The target is a bacterial protein of the Immunity 26/phosphotriesterase HocA family: MKKKQKKVVGDIVQIELADGSLCFGRVLNSPLMAFYDLNTTKTPPFEEIINQPILFKVWLMDYAVTSGHWKIIHHADLEEDLQVDVDFYKQDLISKKLFIHRGSNELPATYEQCANLECAAVWDPVHIEDRLRDHYLGLPNKWVESLRIKR

The starting binder is a 126-residue nanobody: EVQLVESGGGLVQPGGSLRLSCAASGRTYDLFAMAWFRQAPGQEREFVAGIVLLRGETLYADSVRGRFTNSRDNSKNTLYLQMNSLRAEDTAVYYCAASDELDDDRIMSTSLYTYWGQGTLVTVSS

The predicted pose of the binder on its target:
């Protein structure tokens, strides 16, 4: 049974992929998580991790970290550029209308305004692991595809 | 292979409540959607409530909106249907269904769903 953890903004988590390789995430303001563009076979020093580009930021189910599934391996105060709000898009599944979720607001939006935004969905750790694996294999990810804007 | 097992059915008076459970096992990792359907004698299966697992959004048939609530546990292995303010016309066998097909235009259609449970009987009677 995995050891429960208390997550704190600025925590760095280690993510083991199905092939045994490692990826890393950063705990942002709840429920946001950032994922680094880094795939390794051994845990590097935390400075090496946090200096990598961010691949994506999404909302994440808390249990990914609090259950002990993704181990907290280090803590560092969060950089200012990781403290900014992140816009997400929403689409009504019946009417197909689009909105931008910004802070506490939802604003009607066009396809073009939403095209480069993540969907306002709360991800589970297993699907993030699949997304990361697909990225490093050069494959499209079916969960990302399922969240594409419907026209 | 995904296996679905429903439980929680029974006899209840009009105005009463029941909570149905659907335990999913097997290769649940690939599931895109889960739903409840029901079938009264002599009728086709009709959509009750559904959930797109990643989005977390729930869709409801008009006949149950405001009375039934779909939810799941954090592990995503169990889907619940909380049924309140039950009426005689809610009497049916309730089926849990699941799909790994990524087609959110067919959430309310039986044609989307590959995996089905055995059903659990709900009887609403005085």
């Amino acid at each position: 049974m995995k050891k429960k953890q208390k997550k704190v903004v600025g925590d760095i988590v280690q993510i083991e992929l199905a092939d045994g390789s490692l990826c890393f995430g950063r705990v942002l303001n709840s429920p946001l998580m950032a994922f680094y563009d880094l795939n390794t076979t051994k845990t590097p020093p935390f400075e090496e991790i946090i200096n990598q580009p961010i691949l994506f930021k999404v909302w994440l189910m808390d249990y990914a970290v609090t259950s002990g599934h993704w181990k907290i391996i280090h803590h560092a105060d969060l950089e200012e550029d990781l403290q900014v709000d992140v816009d997400f898009y929403k689409q009504d599944l019946i009417s197909k209308k689009l909105f931008i979720h910004r802070g506490s607001n939802e604003l009607p939006a066009t396809y073009e305004q939403c095209a480069n935004l993540e969907c306002a969905a709360v991800w589970d750790p297993v699907h993030i692991e699949d997304r990361l694996r697909d990225h490093y294999l050069g494959l499209p990810n079916k969960w990302v595809e399922s969240l594409r804007i419907k026209r | 292979e995904v296996q679905l097992v429903e439980s929680g059915g029974g006899l209840v008076q009009p105005g009463g409540s029941l909570r149905l459970s659907c335990a999913a096992s097997g290769r649940t990792y690939d599931l895109f959607a889960m739903a409840w359907f029901r079938q009264a004698p002599g009728q086709e299966r009709e959509f009750v409530a559904g959930i797109v697992l990643l989005r977390g959004e729930t869709l409801y048939a008009d006949s149950v909106r405001g009375r039934f609530t779909n939810s799941r546990d954090n592990s995503k292995n169990t889907l619940y249907l909380q049924m309140n303010s039950l009426r005689a016309e809610d009497t049916a066998v309730y089926y849990c269904a699941a799909s790994d097909e990524l087609d959110d235009d067919r959430i309310m259609s039986t044609s989307l769903y590959t995996y089905w449970g055995q059903g659990t009987l709900v009887t609403v009677s005085s």

Residues are numbered sequentially along each chain, not by an antibody scheme. No binding was measured; every structure and outcome here is a computed prediction.

The target's site offers a hydrophobic patch at Trp123, Trp143 and Leu147, nonpolar loop residues Leu93 and Ile94, and positive charges at Lys96, Lys142 and Lys150. Binder Leu54 rests on the patch, while binder Asp105, Asp30 and Asp104 pair with those lysines, respectively. Each design mutates the template, meaning the best design so far.

## Design 1: CDR1 and CDR2 leucines

Does L31N + L54R weaken or strengthen binding? It greatly weakens predicted binding, so the template stays. Binder Leu31 only grazes target Trp143, whereas Leu54 lies against the hydrophobic patch. The variant cannot be placed reliably. Putting charged arginine among nonpolar groups is a plausible cause, though the mutations are not tested separately.

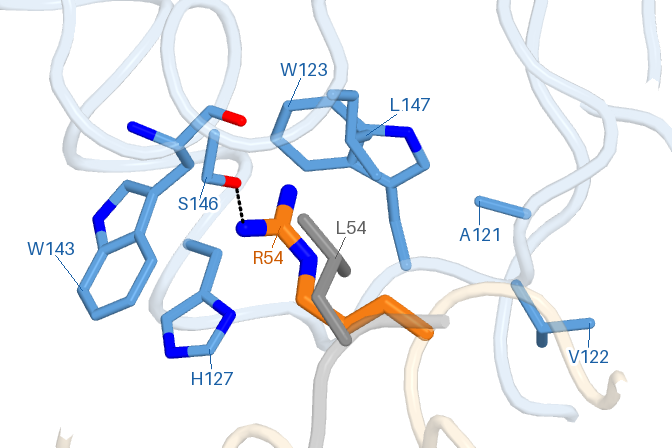
L54R near target Trp123, Trp143 and Leu147, with the old side chain gray, the new one orange and target residues blue. Each close-up shows one of several predicted models, with close polar atoms joined by dashes; the text counts only contacts that most of the models share.

## Design 2: CDR2 and CDR3 leucines

True or false: L59F + L102P would cost the binder some binding. True, much predicted binding is lost, and both are dropped. Binder Leu59 brushes target Leu93, and Leu102 sits against target Lys142 and Ser146. No dependable complex emerges. Proline may shrink the contact and constrain CDR3, but either mutation could contribute.

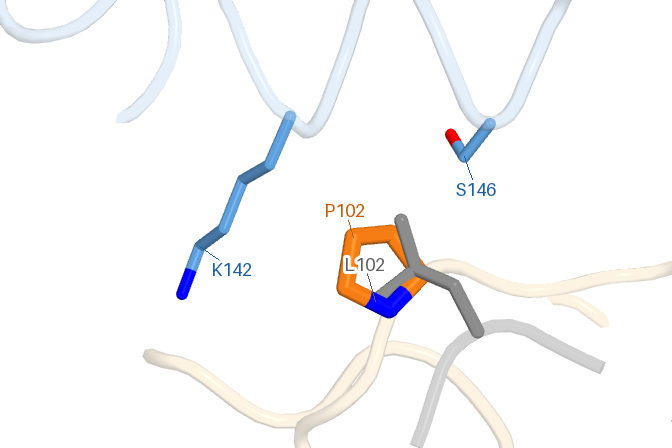
L102P beside target Lys142 and Ser146.

## Design 3: Positions 29 and 54

Does Y29N + L54W favour binding or disfavour it? The prediction strongly disfavours it, leaving the template unchanged. Binder Tyr29 lies along target Val126, His127 and Asp130, hydrogen-bonding to the latter two. The variant has no trustworthy pose. Asparagine probably cannot match tyrosine's reach, and tryptophan may crowd the patch that Leu54 occupies.

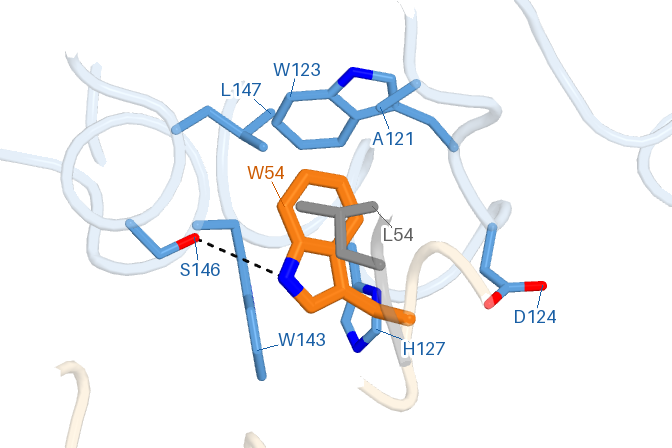
L54W among target Trp123, Trp143 and Leu147.

## Design 4: Methionine at 54

Is the L54M variant worse at binding than the template? No, it is predicted to be better, and it becomes the template. Binder Met54 keeps leucine's contacts with target Trp123, Trp143 and Leu147 and adds a backbone-to-backbone hydrogen bond with Val122. Binder Leu59 also settles against target Leu93. Methionine is nonpolar but unbranched, so it may fill the patch while letting the backbones approach.

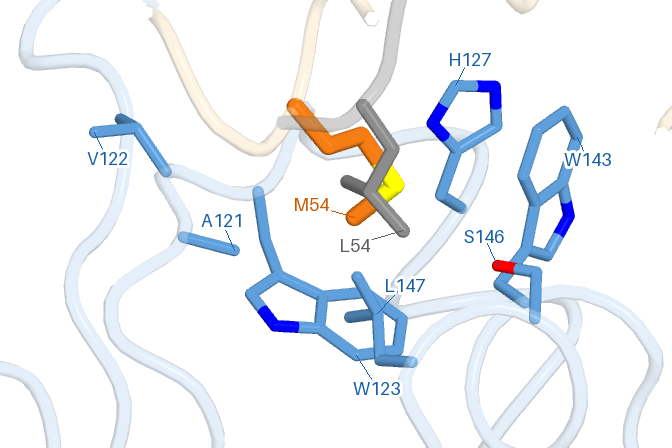
L54M with target Val122, Trp123, Trp143 and Leu147.

## Design 5: Phenylalanine at 59

Would L59F help or hurt the interaction? It is predicted to hurt, so leucine stays. Binder Leu59 now contacts target Leu93 and Ile94, but phenylalanine keeps only Ile94. A flat ring may fit these branched side chains less well, and a new contact between binder Phe32 and target Ser146 does not compensate.

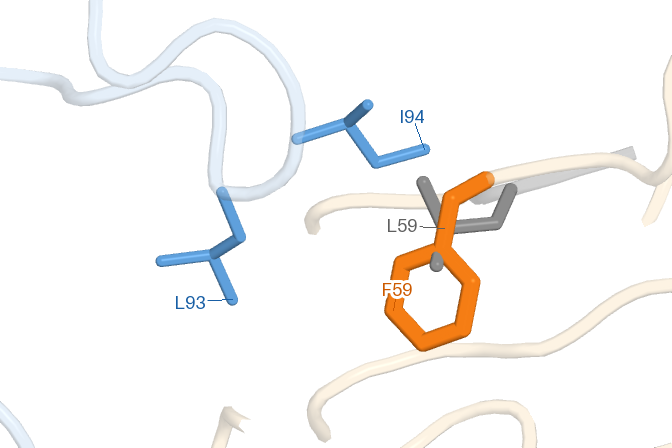
L59F beside target Leu93 and Ile94.

## Design 6: Positions 32 and 59

Does F32L + L59K weaken or strengthen binding? Modelled binding weakens sharply, and the pair is discarded. Binder Phe32 lightly touches target Trp143, while Leu59 covers target Leu93 and Ile94. The new contacts cannot be read with confidence. Lysine's charge seems ill suited to that nonpolar loop, though losing the ring at 32 may also matter.

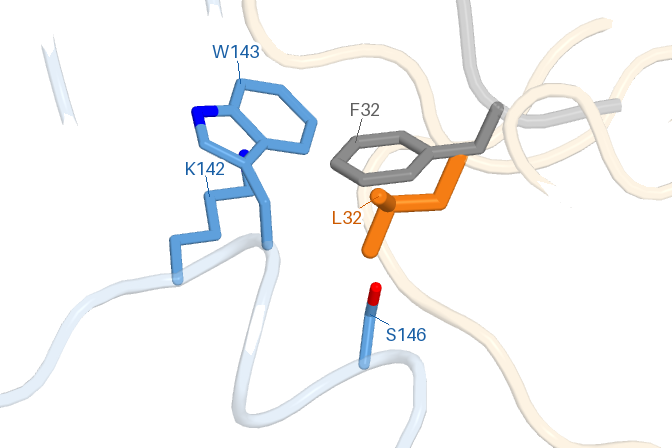
F32L near target Lys142, Trp143 and Ser146.

## Design 7: Asparagine at 55

True or false: R55N would cost some binding. True, the predicted loss is large, and the template stands. Binder Arg55 lies against target Leu93 and Leu147, close to the like charge of Lys150. Asparagine removes that charge but trades Leu93 for Ala121, and binder Met54 loses its hydrogen bond to target Val122. These losses apparently outweigh any relief from repulsion.

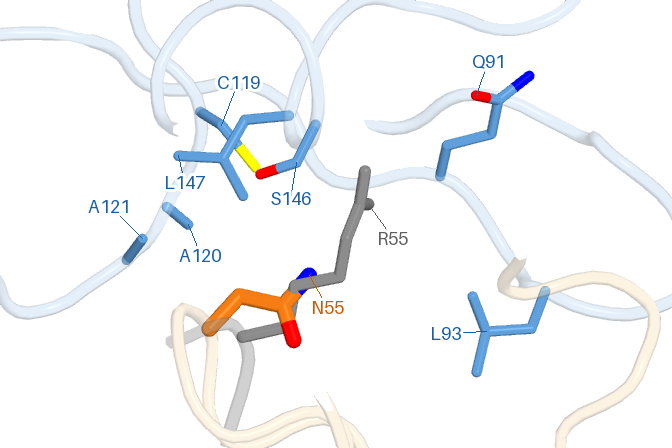
R55N with target Leu93, Ala121 and Leu147.

## Design 8: Charges across the loops

Does D30T + L31R + E57K + D105S favour binding or disfavour it? It heavily disfavours computed binding, and none is kept. In the template, Asp105 forms a salt bridge with target Lys96, Asp30 and Leu31 skim the target, and Glu57 has no consistent partner. The variant finds no convincing placement. It loses Asp105's carboxylate and becomes much more positive, probably a poor match for a lysine-rich site.

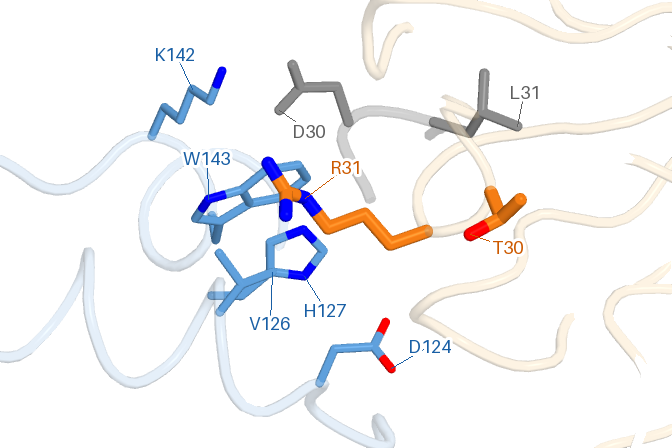
D30T + L31R, overlaid on the template's pose, near target His127, Lys142 and Trp143.

## Design 9: Tryptophan at 54

Is the M54W variant worse at binding than the template? Yes, far worse in the prediction, so methionine remains. Binder Met54 fits the hydrophobic patch and bonds to target Val122, whereas tryptophan gives no reliable arrangement. This lone mutation suggests that being hydrophobic is not enough here: size and flexibility seem to count too.

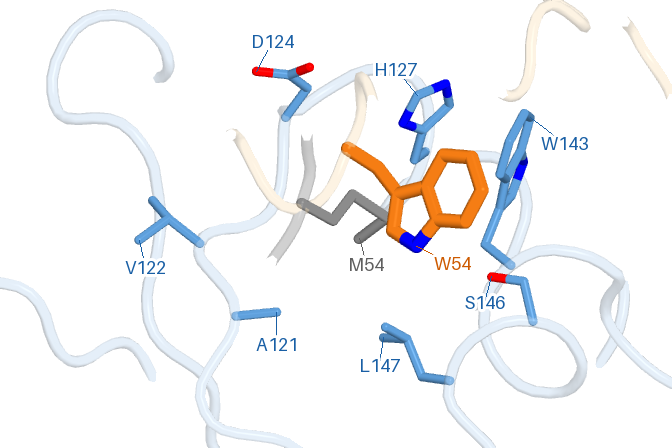
M54W near target Val122, Trp143 and Leu147.

## Design 10: Positions 31, 32, 57 and 104

Would L31N + F32L + E57G + D104L help or hurt? It is expected to hurt badly and is set aside. Binder Leu31 and Phe32 graze target Trp143, Glu57 makes no lasting contact, and Asp104 touches target Leu93 while pairing with Lys150. Leucine cannot form that salt bridge, and glycine may loosen CDR2, but without a credible pose the cause stays open.

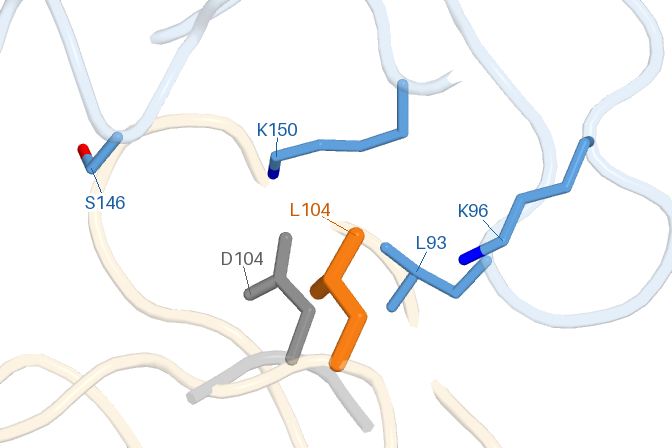
D104L, overlaid on the template's pose, with target Leu93, Lys96 and Lys150.

## Design 11: Aromatics at 32 and 102

Does F32Y + L102F weaken or strengthen binding? It strengthens predicted binding, and both join Met54 in the template. Binder Leu102 contacts target Ser146 alone, whereas Phe102 also reaches Lys142 and Trp143. Binder Tyr32 stays peripheral, brushing target Ser146 as well as Trp143. The broader ring at 102 plausibly covers this helix better, although the gain belongs to the pair.

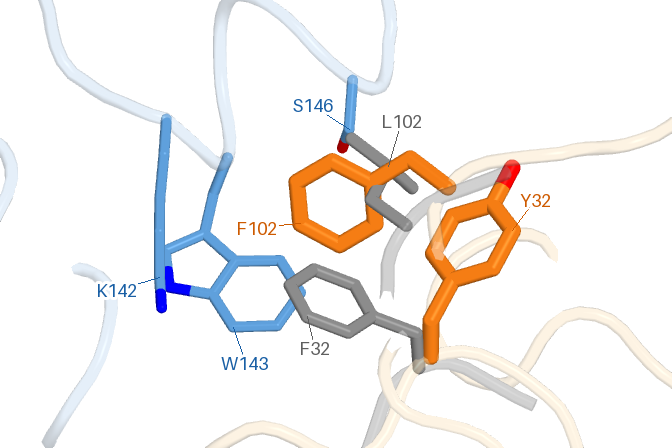
F32Y + L102F beside target Lys142, Trp143 and Ser146.

## Design 12: Positions 55, 57, 104 and 108

True or false: R55T + E57Q + D104S + M108P would cost some binding. False; predicted binding improves, and all four enter the template.

Binder Thr55 gives up arginine's packing and its hydrogen bond to the backbone of target Gln91, only skimming Cys119, Ala120, Ala121 and Leu147. It also removes the positive charge near target Lys150. Binder Gln57 takes over the Gln91 bond and the Leu93 packing, where glutamate had only glancing contacts.

In CDR3, Ser104 replaces the salt bridge to target Lys150 with a hydrogen bond, and binder Asp105 now pairs with that lysine. Pro108 loses methionine's faint contact with target Ile94. The handover to Gln57 may explain why losing Arg55 is tolerated here, unlike in R55N, but no mutation is isolated.

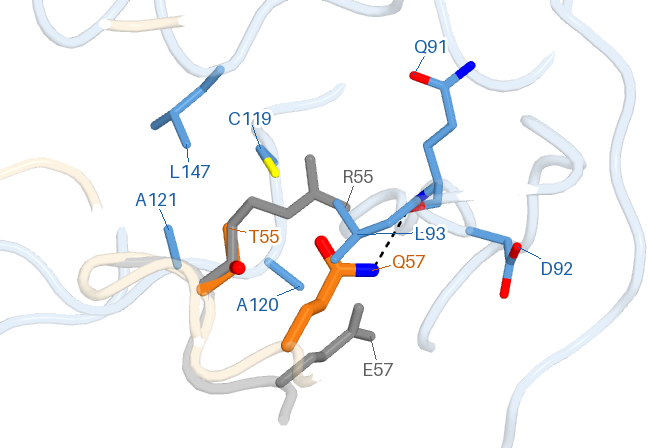
R55T + E57Q with target Gln91, Leu93, Ala121 and Leu147.

## Design 13: Positions 30, 31, 102 and 105

Does D30N + L31Y + F102Y + D105G favour binding or disfavour it? It strongly disfavours modelled binding, so the template holds. Binder Asn30 loses the salt bridge to target Lys142, and Gly105 those to Lys96 and Lys150. Binder Tyr31 leaves target Trp143, and Tyr102 keeps only Ser146. The binder shifts, losing the hydrogen bonds from its Tyr29 to His127 and its Ser104 to Lys150. Removing the acidic anchors is a likely contributor.

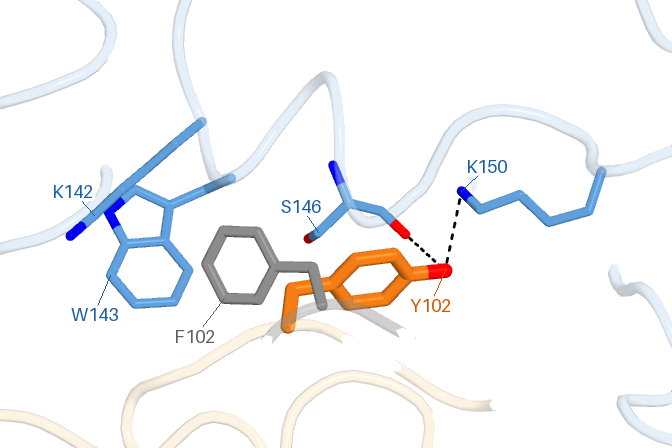
F102Y near target Lys142, Trp143, Ser146 and Lys150.

## Design 14: Neighbours in CDR1

Is the L31E + Y32S variant worse at binding than the template? Yes, it is predicted to be much worse and is not adopted. Binder Glu31 loses leucine's light touch on target Trp143, while Ser32 grazes Trp143 instead of Ser146. Elsewhere, binder Asp30 and Phe102 lose their hold on target Lys142, and Ser104 its bond to Lys150. Leu31 and Tyr32 may therefore help position other binder residues.

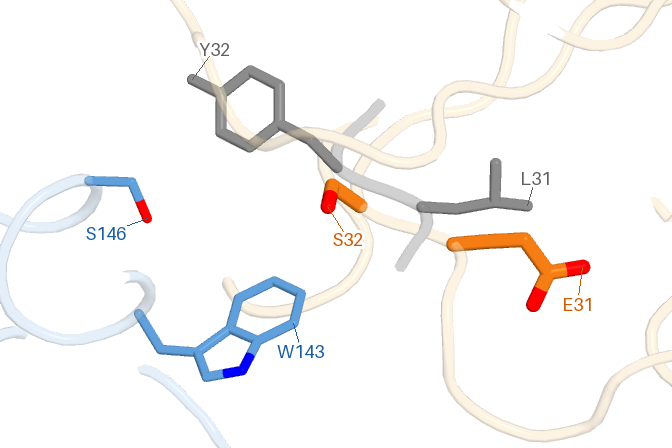
L31E + Y32S beside target Trp143 and Ser146.

## Design 15: Methionine at 107

Would I107M help or hurt the interaction? Neither, really: predicted binding is about the same, and isoleucine stays. Either side chain only brushes target Leu93. Binder Tyr32 gains packing against target Ser146 while Asp105 loses its bridge to target Lys150, changes that may offset each other.

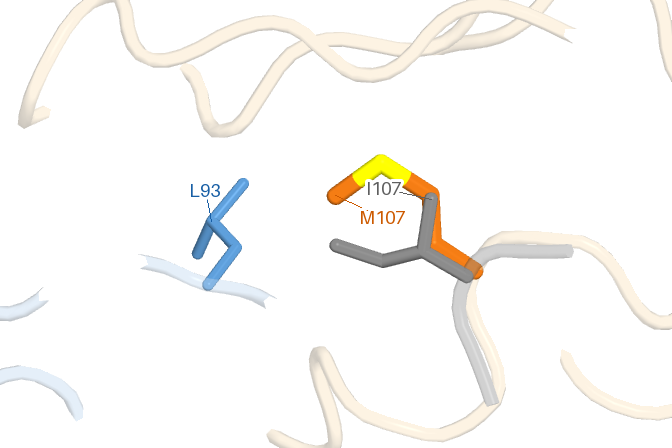
I107M beside target Leu93.

## What this target wants

The best overall is design 12, carrying F32Y + L54M + R55T + E57Q + L102F + D104S + M108P: EVQLVESGGGLVQPGGSLRLSCAASGRTYDLYAMAWFRQAPGQEREFVAGIVLMTGQTLYADSVRGRFTNSRDNSKNTLYLQMNSLRAEDTAVYYCAASDEFDSDRIPSTSLYTYWGQGTLVTVSS

It is predicted to bind far better than the starting nanobody, with moderate confidence in the modelled interface.

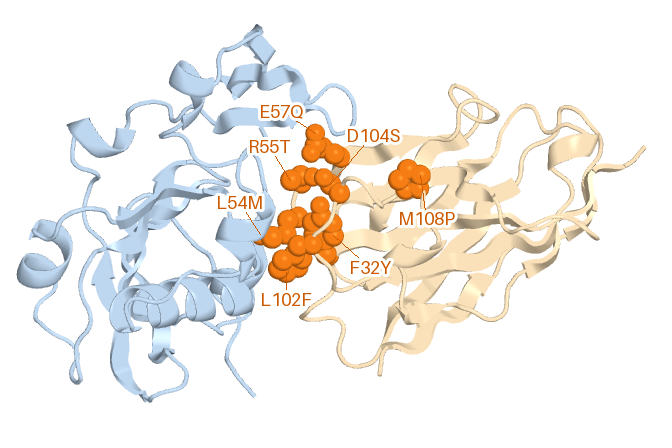
The final complex, with the target pale blue, the binder pale orange and side chains that differ from the start as orange spheres.

The predictions favour a flexible, nonpolar side chain at binder position 54, with methionine the best of those tried against target Trp123, Trp143 and Leu147. They prefer leucine at 59, beside target Ile94. In combination with other mutations, they also favour phenylalanine at 102 against the target helix bearing Lys142, Trp143 and Ser146, and glutamine at 57 bonding to target Gln91, with a small, neutral threonine at 55.

Around these, the favoured binder keeps Tyr29 against target Val126, His127 and Asp130, and meets the target's lysines with acidic Asp30 and Asp105 and polar Ser104. The predictions argue directly against tryptophan at 54, phenylalanine at 59 and asparagine alone at 55. Less directly, they argue against positive charge on the nonpolar surfaces, proline at 102, removing the acids at 30 and 105, and small or charged replacements for Leu31 and Tyr32.